# Shaping a minibinder against a Pseudoxanthomonas methyltransferase-related protein

The starting design is a helical minibinder of 66 residues: QSILDRISKEEFYDGVIEYDKSHDFLNFISKKYGITSPIIKRKIIRRFNRLARLYDGEPAEDDDDN

Its target is a methylated-DNA-protein-cysteine methyltransferase related protein from an unclassified Pseudoxanthomonas, possibly one domain of it: MAQDLSTPESRAQAILSAIRAVPAGQVAGYGEIARRAGLPGRARLVAQVLRKYGAPDLPWYRILLSSGQIAFPEGSKGYREQSQRLRAEGVKVVKGKVIGQKAAPSVDEQIWGPG

Co-folded model of the target and the binder:
Amino acid sequence: MAQDLSTPESRAQAILSAIRAVPAGQVAGYGEIARRAGLPGRARLVAQVLRKYGAPDLPWYRILLSSGQIAFPEGSKGYREQSQRLRAEGVKVVKGKVIGQKAAPSVDEQIWGPG
Amino acid sequence: QSILDRISKEEFYDGVIEYDKSHDFLNFISKKYGITSPIIKRKIIRRFNRLARLYDGEPAEDDDDN
Repeated sequence: MAQDLSTPESRAQAILSAIRAVPAGQVAGYGEIARRAGLPGRARLVAQVLRKYGAPDLPWYRILLSSGQIAFPEGSKGYREQSQRLRAEGVKVVKGKVIGQKAAPSVDEQIWGPG
Repeated sequence: QSILDRISKEEFYDGVIEYDKSHDFLNFISKKYGITSPIIKRKIIRRFNRLARLYDGEPAEDDDDN
């Protein structure tokens, strides 16, 4: 039972386990990882855990925004590394978006666009 | 308007991860950049909330959610 989520450490462990369960060549959203970890509504906790407990063997790069976009600014080191790792697993990535998901505007268009 | 462009994309990502509430991020960033315009503040909140929804939301019909 994954019912002992009363401590920050137990919540982090549940999240890390859910991330590790994403197979190579597949991706998952932050919200989906949170739901799988027993923590619905805690998508941004997933991101916090990745920042604090990131490790080389953790498949952090398989975790995306709900739109299928990479959660790093275009041109950043994290953006390039995540793109490269996804492509190495056969995932199609164009302008920071995984192709084969539902079509959506880029993060740049949604967030940083005119006006 | 251009003062909004002075806030880096990295700062918005960091803000959404570190602040649960848009107003707390707004207070931080407004103090940092000397932002007093209510119009600019509203745009900062809008960007924060849109980015936060990309973490939290299910991709269904993003534009038509009532």

Every structure and binding change here comes from computation, and none has been measured.

The binder's helix 1 lies against the target's R44, A47, Q48 and R51 and the loop from A71 to P73. Helix 3 meets target Y30, G31, R44, L65 and S66, and both helices reach target W112. Each step mutates the working design, the best binder so far, and is compared with it.

## Helix 3 and the face of helix 1

Binder Y55 rests against target Y30, R44, A47, L65 and A71, with a backbone hydrogen bond to G31. Does predicted binding rise after Y55N?

No, it falls sharply, and no reliable pose emerges. A small, polar asparagine probably cannot fill this largely hydrophobic pocket.

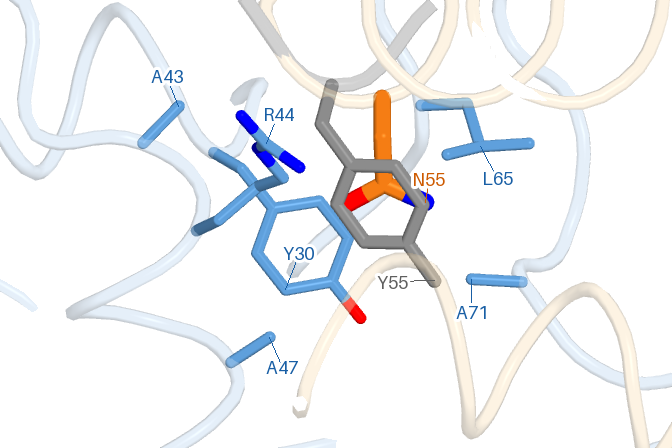
Y55N overlaid on the earlier pose near target Y30, L65 and A71, with the old side chain gray, the new one orange and target residues blue. These views use one predicted model apiece and draw its polar contacts as dashes; the text goes by what most predictions agree on, which may be fewer bonds.

Binder D56 forms a salt bridge with target R44, while P59, in a loop, has no lasting target contact. Is D56E/P59T bad news for binding?

No, predicted binding rises, and both mutations enter the working design. E56 gives up the salt bridge, lies against target G41 and A43, and hydrogen-bonds to the A43 backbone. T59 stays uninvolved. Glutamate's longer reach may explain the gain, though the mutations are not tested separately.

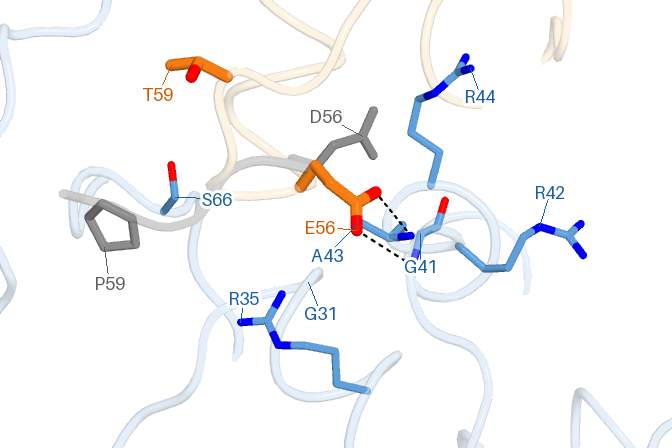
D56E/P59T, with target G41, A43 and R44.

Binder E18 now forms a salt bridge with target R51, and binder R47 touches target W112 and hydrogen-bonds to the I111 backbone. How would E18Y/R47F change engagement with the target?

Modelled engagement weakens greatly, leaving no trustworthy pose. Tyrosine lacks the charge for the salt bridge and phenylalanine cannot donate the hydrogen bond, so either could be responsible.

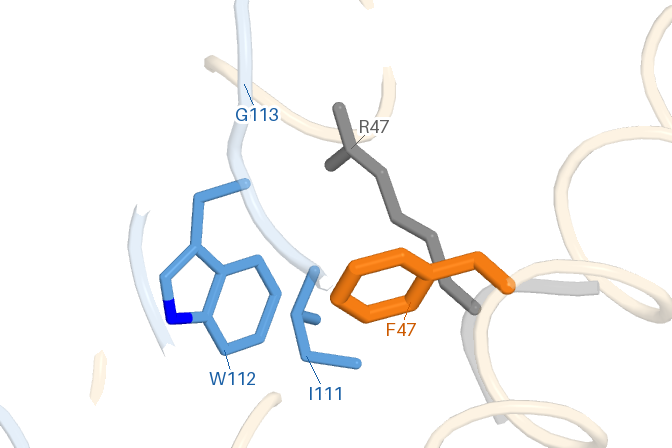
R47F overlaid on the earlier pose, with target I111 and W112.

Binder V16, in helix 1, touches target R44 and hydrogen-bonds to it through its own backbone. Gain, loss or no change from V16Y?

A predicted gain, and Y16 is carried forward. It keeps those contacts and adds a hydrogen bond from its side chain to the R44 backbone. That bond plausibly outweighs the contact that binder A52 and Y55 lose with target R44.

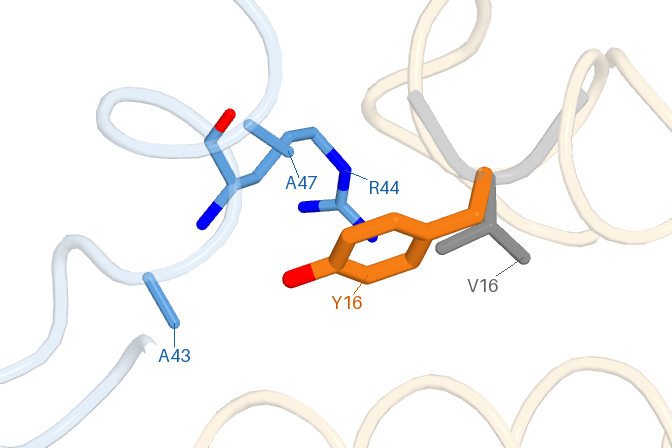
V16Y, with target A43, R44 and A47.

Binder Y13 covers target A71, F72 and P73. Binder I17 sits against target A47, Q48 and R51, its backbone bonded to Q48. Is Y13L/I17E an improvement?

No, it is a large predicted regression, with no dependable pose. Losing the ring beside the target's proline could be costly, as could pressing a charge against its A47.

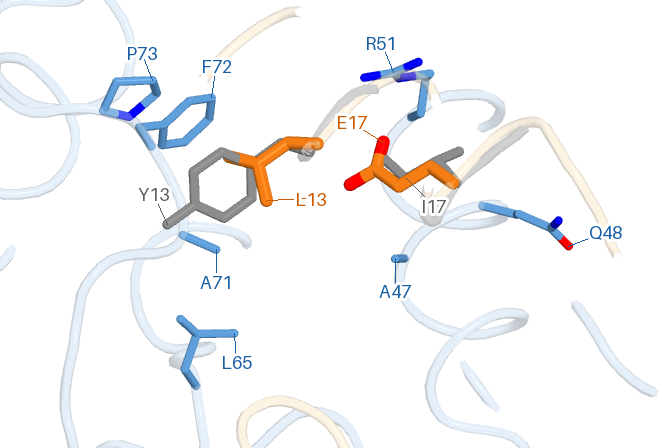
Y13L/I17E overlaid on the earlier pose, with target A47, Q48, R51 and A71 to P73.

Binder E56, in helix 3, lies against target G41 and A43 and hydrogen-bonds to their backbones. Does predicted binding rise after E56N?

No, it drops steeply, and the pose becomes uncertain. Asparagine is shorter and neutral, so it probably loses both the reach to those backbones and the attraction to nearby target arginines.

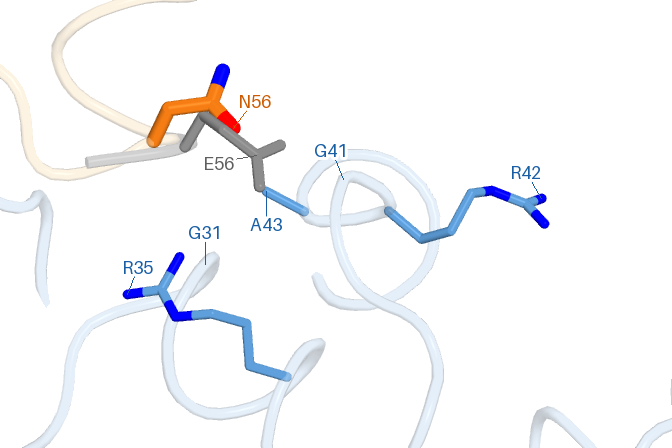
E56N overlaid on the earlier pose, with target R35, G41, R42 and A43.

## The hydrophobic contacts and their neighbors

Binder Y13 still covers the target's A71 to P73 loop, and I17 meets target A47, Q48 and R51. Is Y13M/I17W bad news for binding?

Yes, predicted binding suffers badly, and the model cannot settle on a pose. Both replacements are hydrophobic, so shape may be the trouble: methionine has no flat ring, and tryptophan is much bulkier than isoleucine.

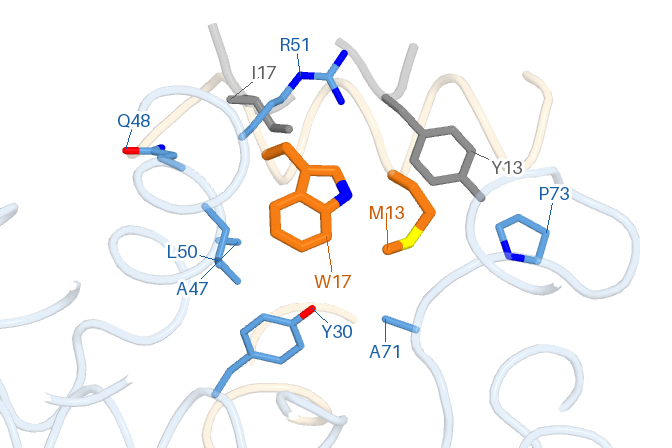
Y13M/I17W, with target A47, Q48, R51, A71 and P73.

Binder Y13 and Y55 both touch target A71, with Y55 also against Y30, A47 and L65. How would Y13R/Y55R change engagement?

It weakens greatly in the model, with no credible pose. Two flexible, positive side chains replace rings beside an arginine-rich surface, so poor fit and repulsion may both contribute.

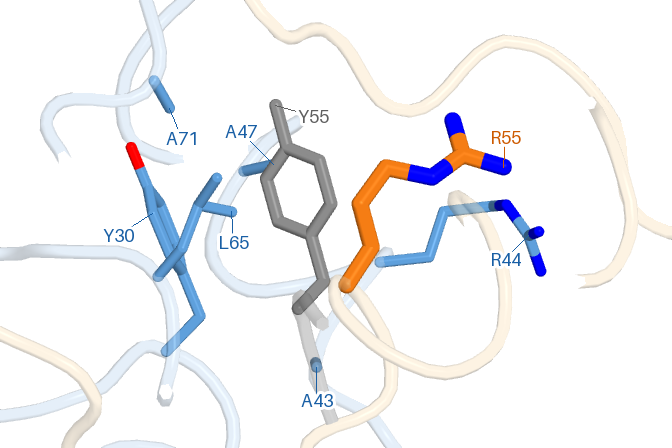
Y55R overlaid on the earlier pose, with target Y30, R44, L65 and A71.

Binder Y16 touches and hydrogen-bonds to target R44, while R53, in helix 3, only grazes target S66. Gain, loss or no change from Y16W/R53Q?

A large predicted loss, with no reliable pose. Tryptophan is wider and lacks tyrosine's hydroxyl, making it the likelier cause, though R53Q cannot be cleared.

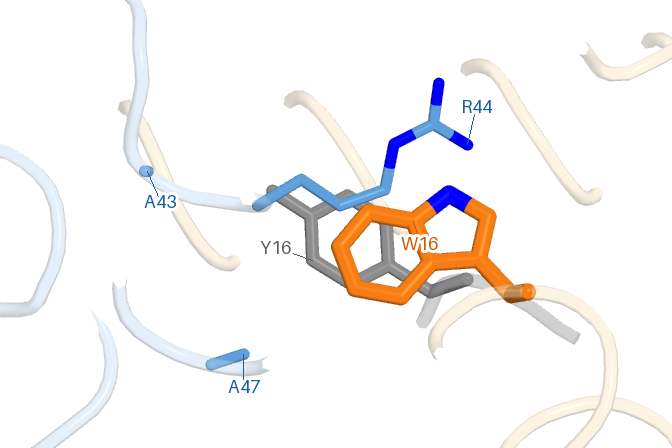
Y16W, with target A43, R44 and A47.

Binder Y55 occupies the pocket lined by target Y30, A47, L65 and A71. Is Y55L an improvement?

No, the model predicts a severe regression and cannot place the binder with confidence. Hydrophobicity alone seems insufficient here: leucine, like asparagine, lacks tyrosine's length and flat ring.

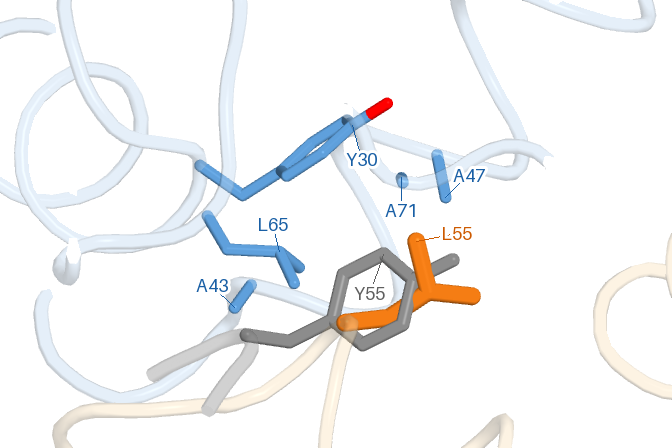
Y55L, with target Y30, A47, L65 and A71.

Binder E10, in helix 1, touches target P73, and Y55 fills its pocket beside target Y30. Does predicted binding rise after E10Y/Y55E?

No, it falls heavily, and no firm pose remains. Burying a carboxylate in that pocket is probably costly. Since Y55 mutations already do such damage alone, this says little about E10Y.

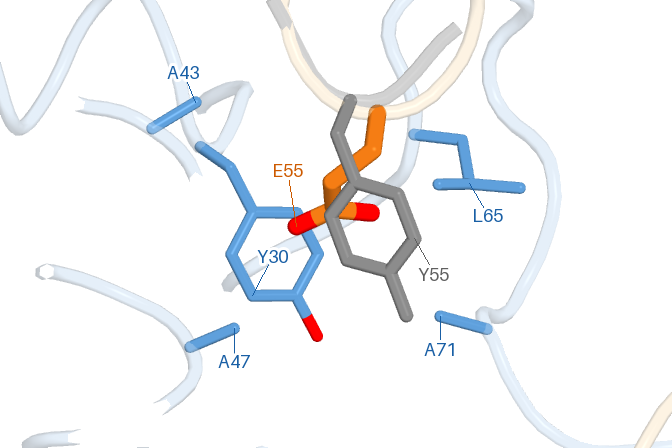
Y55E overlaid on the earlier pose, with target Y30, A47, L65 and A71.

Binder I17 nestles against target A47, Q48 and R51. Is I17L bad news for binding?

Yes, predicted binding suffers greatly, and the pose is unresolved. Leucine has the same size but branches farther from the backbone, which suggests that the site is sensitive to exact shape.

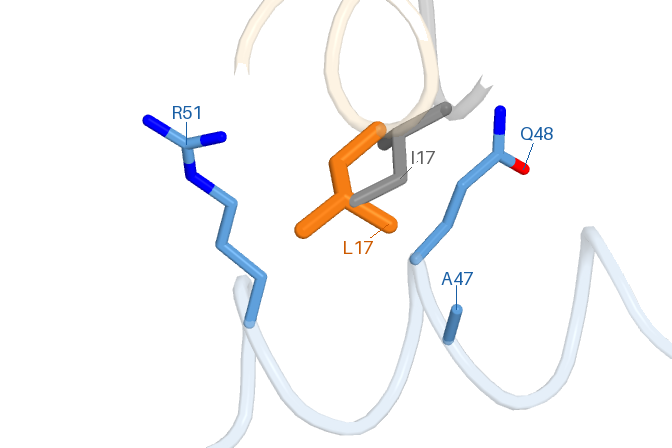
I17L, with target A47, Q48 and R51.

Binder E10 touches target P73, and D20, in the loop after helix 1, brushes target R44 and Q48. How would E10D/D20N change engagement?

Predicted engagement weakens. D10 still touches target P73, and N20 gains a hydrogen bond to target Q48. The contacts do not explain the decline, though removing a negative charge near R44 might.

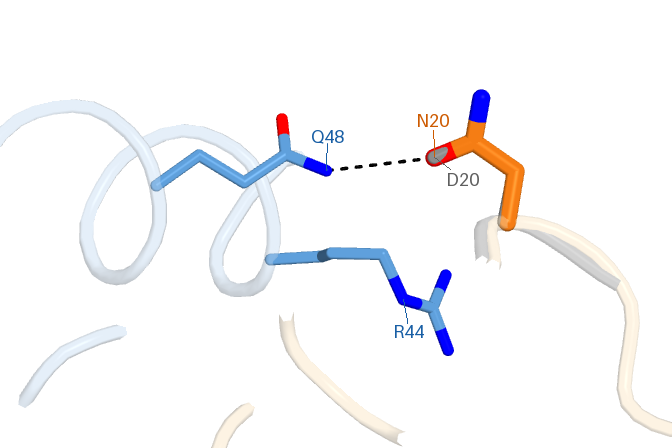
D20N, with target R44 and Q48 and the old binder overlaid on the new pose.

Binder I17 leans on target A47, Q48 and R51, and Y55 on target Y30, A47, L65 and A71. Gain, loss or no change from I17T/Y55F?

A large modelled loss, with no dependable pose. Threonine keeps isoleucine's branching but is smaller and polar, while phenylalanine drops tyrosine's hydroxyl. Either may matter, so the hydroxyl's role remains open.

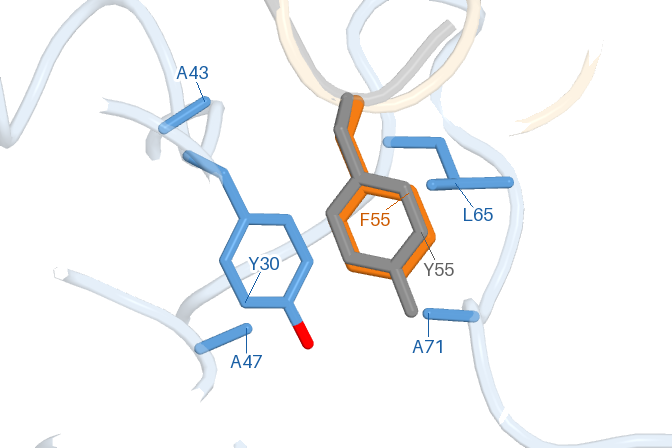
Y55F, with target Y30, A47, L65 and A71.

## Around target R44, R51 and S66

Binder Y16 lies against target R44, hydrogen-bonding through both backbone and side chain. Is Y16I an improvement?

No, it is a large predicted regression. I16 keeps the contact and its backbone bond but loses the side-chain bond to the R44 backbone. Valine cannot make that bond either, which supports a role for tyrosine's hydroxyl.

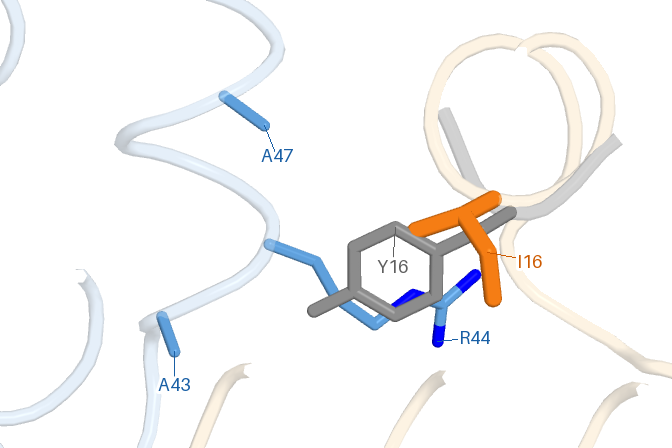
Y16I, with target A43, R44 and A47.

Binder D14, in helix 1, forms a salt bridge with target R51. Does predicted binding rise after D14W?

No, it falls sharply. W14 only skims R51, while binder K9 loses target P73 and binder Y13 loses target A71 and F72. The salt bridge probably helps hold helix 1 in position.

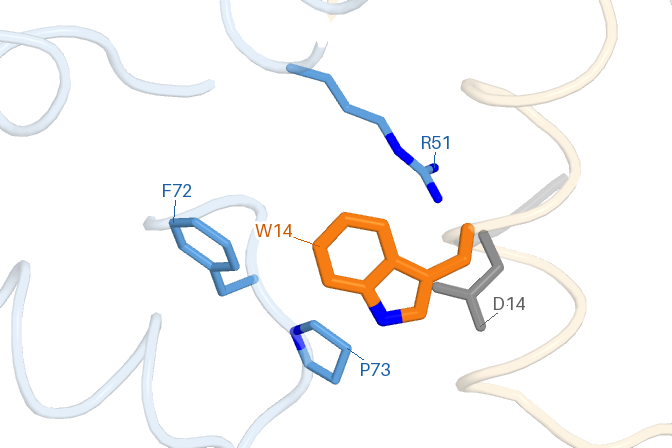
D14W, with target R51, F72 and P73 and the old binder overlaid on the new pose.

Binder F28, in helix 2, has no lasting target contact. Binder L54, in helix 3, touches target L65 and hydrogen-bonds to target S66 through its backbone. Is F28Y/L54A bad news for binding?

No, predicted binding rises, and both mutations join the working design. A54 keeps the backbone bonds but leaves L65, Y28 makes no steady contact, and binder K9 and E10 lose target P73. These contacts do not account for the gain, and neither mutation can be credited alone.

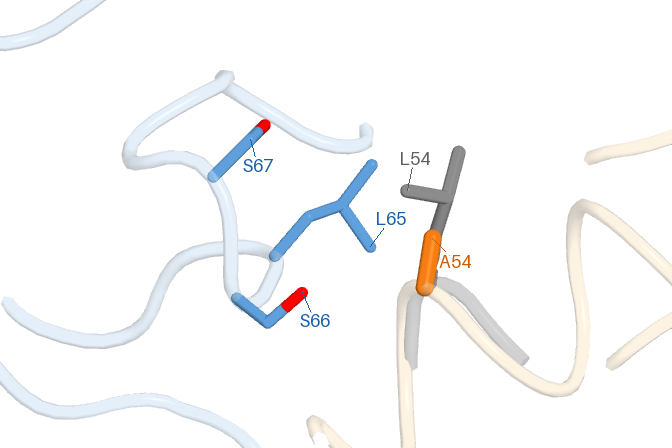
L54A, with target L65, S66 and S67.

Binder D14 still pairs with target R51. How would D14E change engagement?

Predicted engagement weakens. E14 keeps the salt bridge and binder K9 regains target P73, but binder E56 loses a backbone hydrogen bond to target R35. The longer side chain may shift the binder's seating.

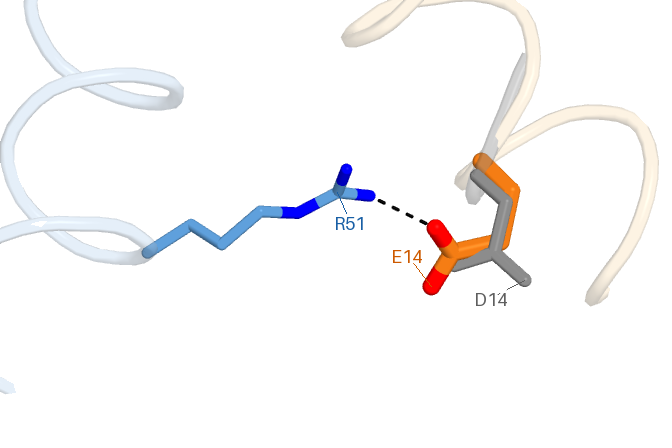
D14E, with target R51.

## What the target wants

The best design carries V16Y/F28Y/L54A/D56E/P59T. It has a confidently modelled interface and is predicted to bind far better than the start: QSILDRISKEEFYDGYIEYDKSHDFLNYISKKYGITSPIIKRKIIRRFNRLARAYEGETAEDDDDN

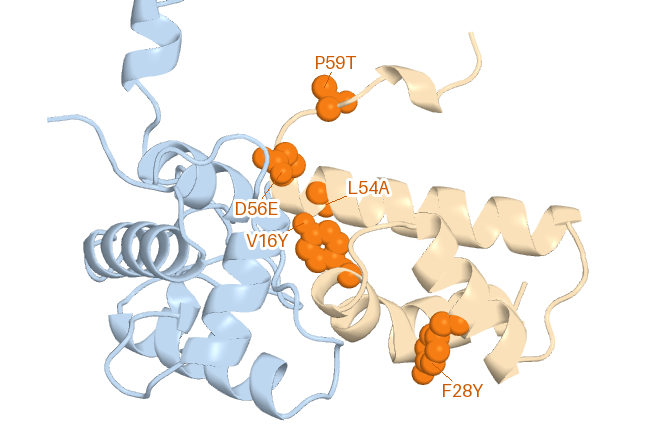
The final complex, with the target pale blue, the binder pale orange and side chains that differ from the start as orange spheres.

The predictions favor tyrosine at binder position 55, among target Y30, L65 and A71, and isoleucine at 17, against target A47, Q48 and R51. They favor tyrosine at 16 for its bond to the target's R44 backbone. Tyrosine at 13, over target A71 to P73, also looks worth keeping, though it is only ever changed alongside another residue.

Acidic side chains suit this arginine-rich surface, and length appears to matter: aspartate at binder 14 for target R51, and glutamate at 56 for the target's G41 and A43 backbones. Binder E18 and D20 are worth retaining on weaker, paired evidence. Binder position 54 bonds to target S66 through its backbone, so alanine suffices.

The predictions discourage removing those acidic charges, putting charged or smaller residues into the Y55 pocket, and assuming that similar side chains are interchangeable, since even I17L and D14E cost modelled binding.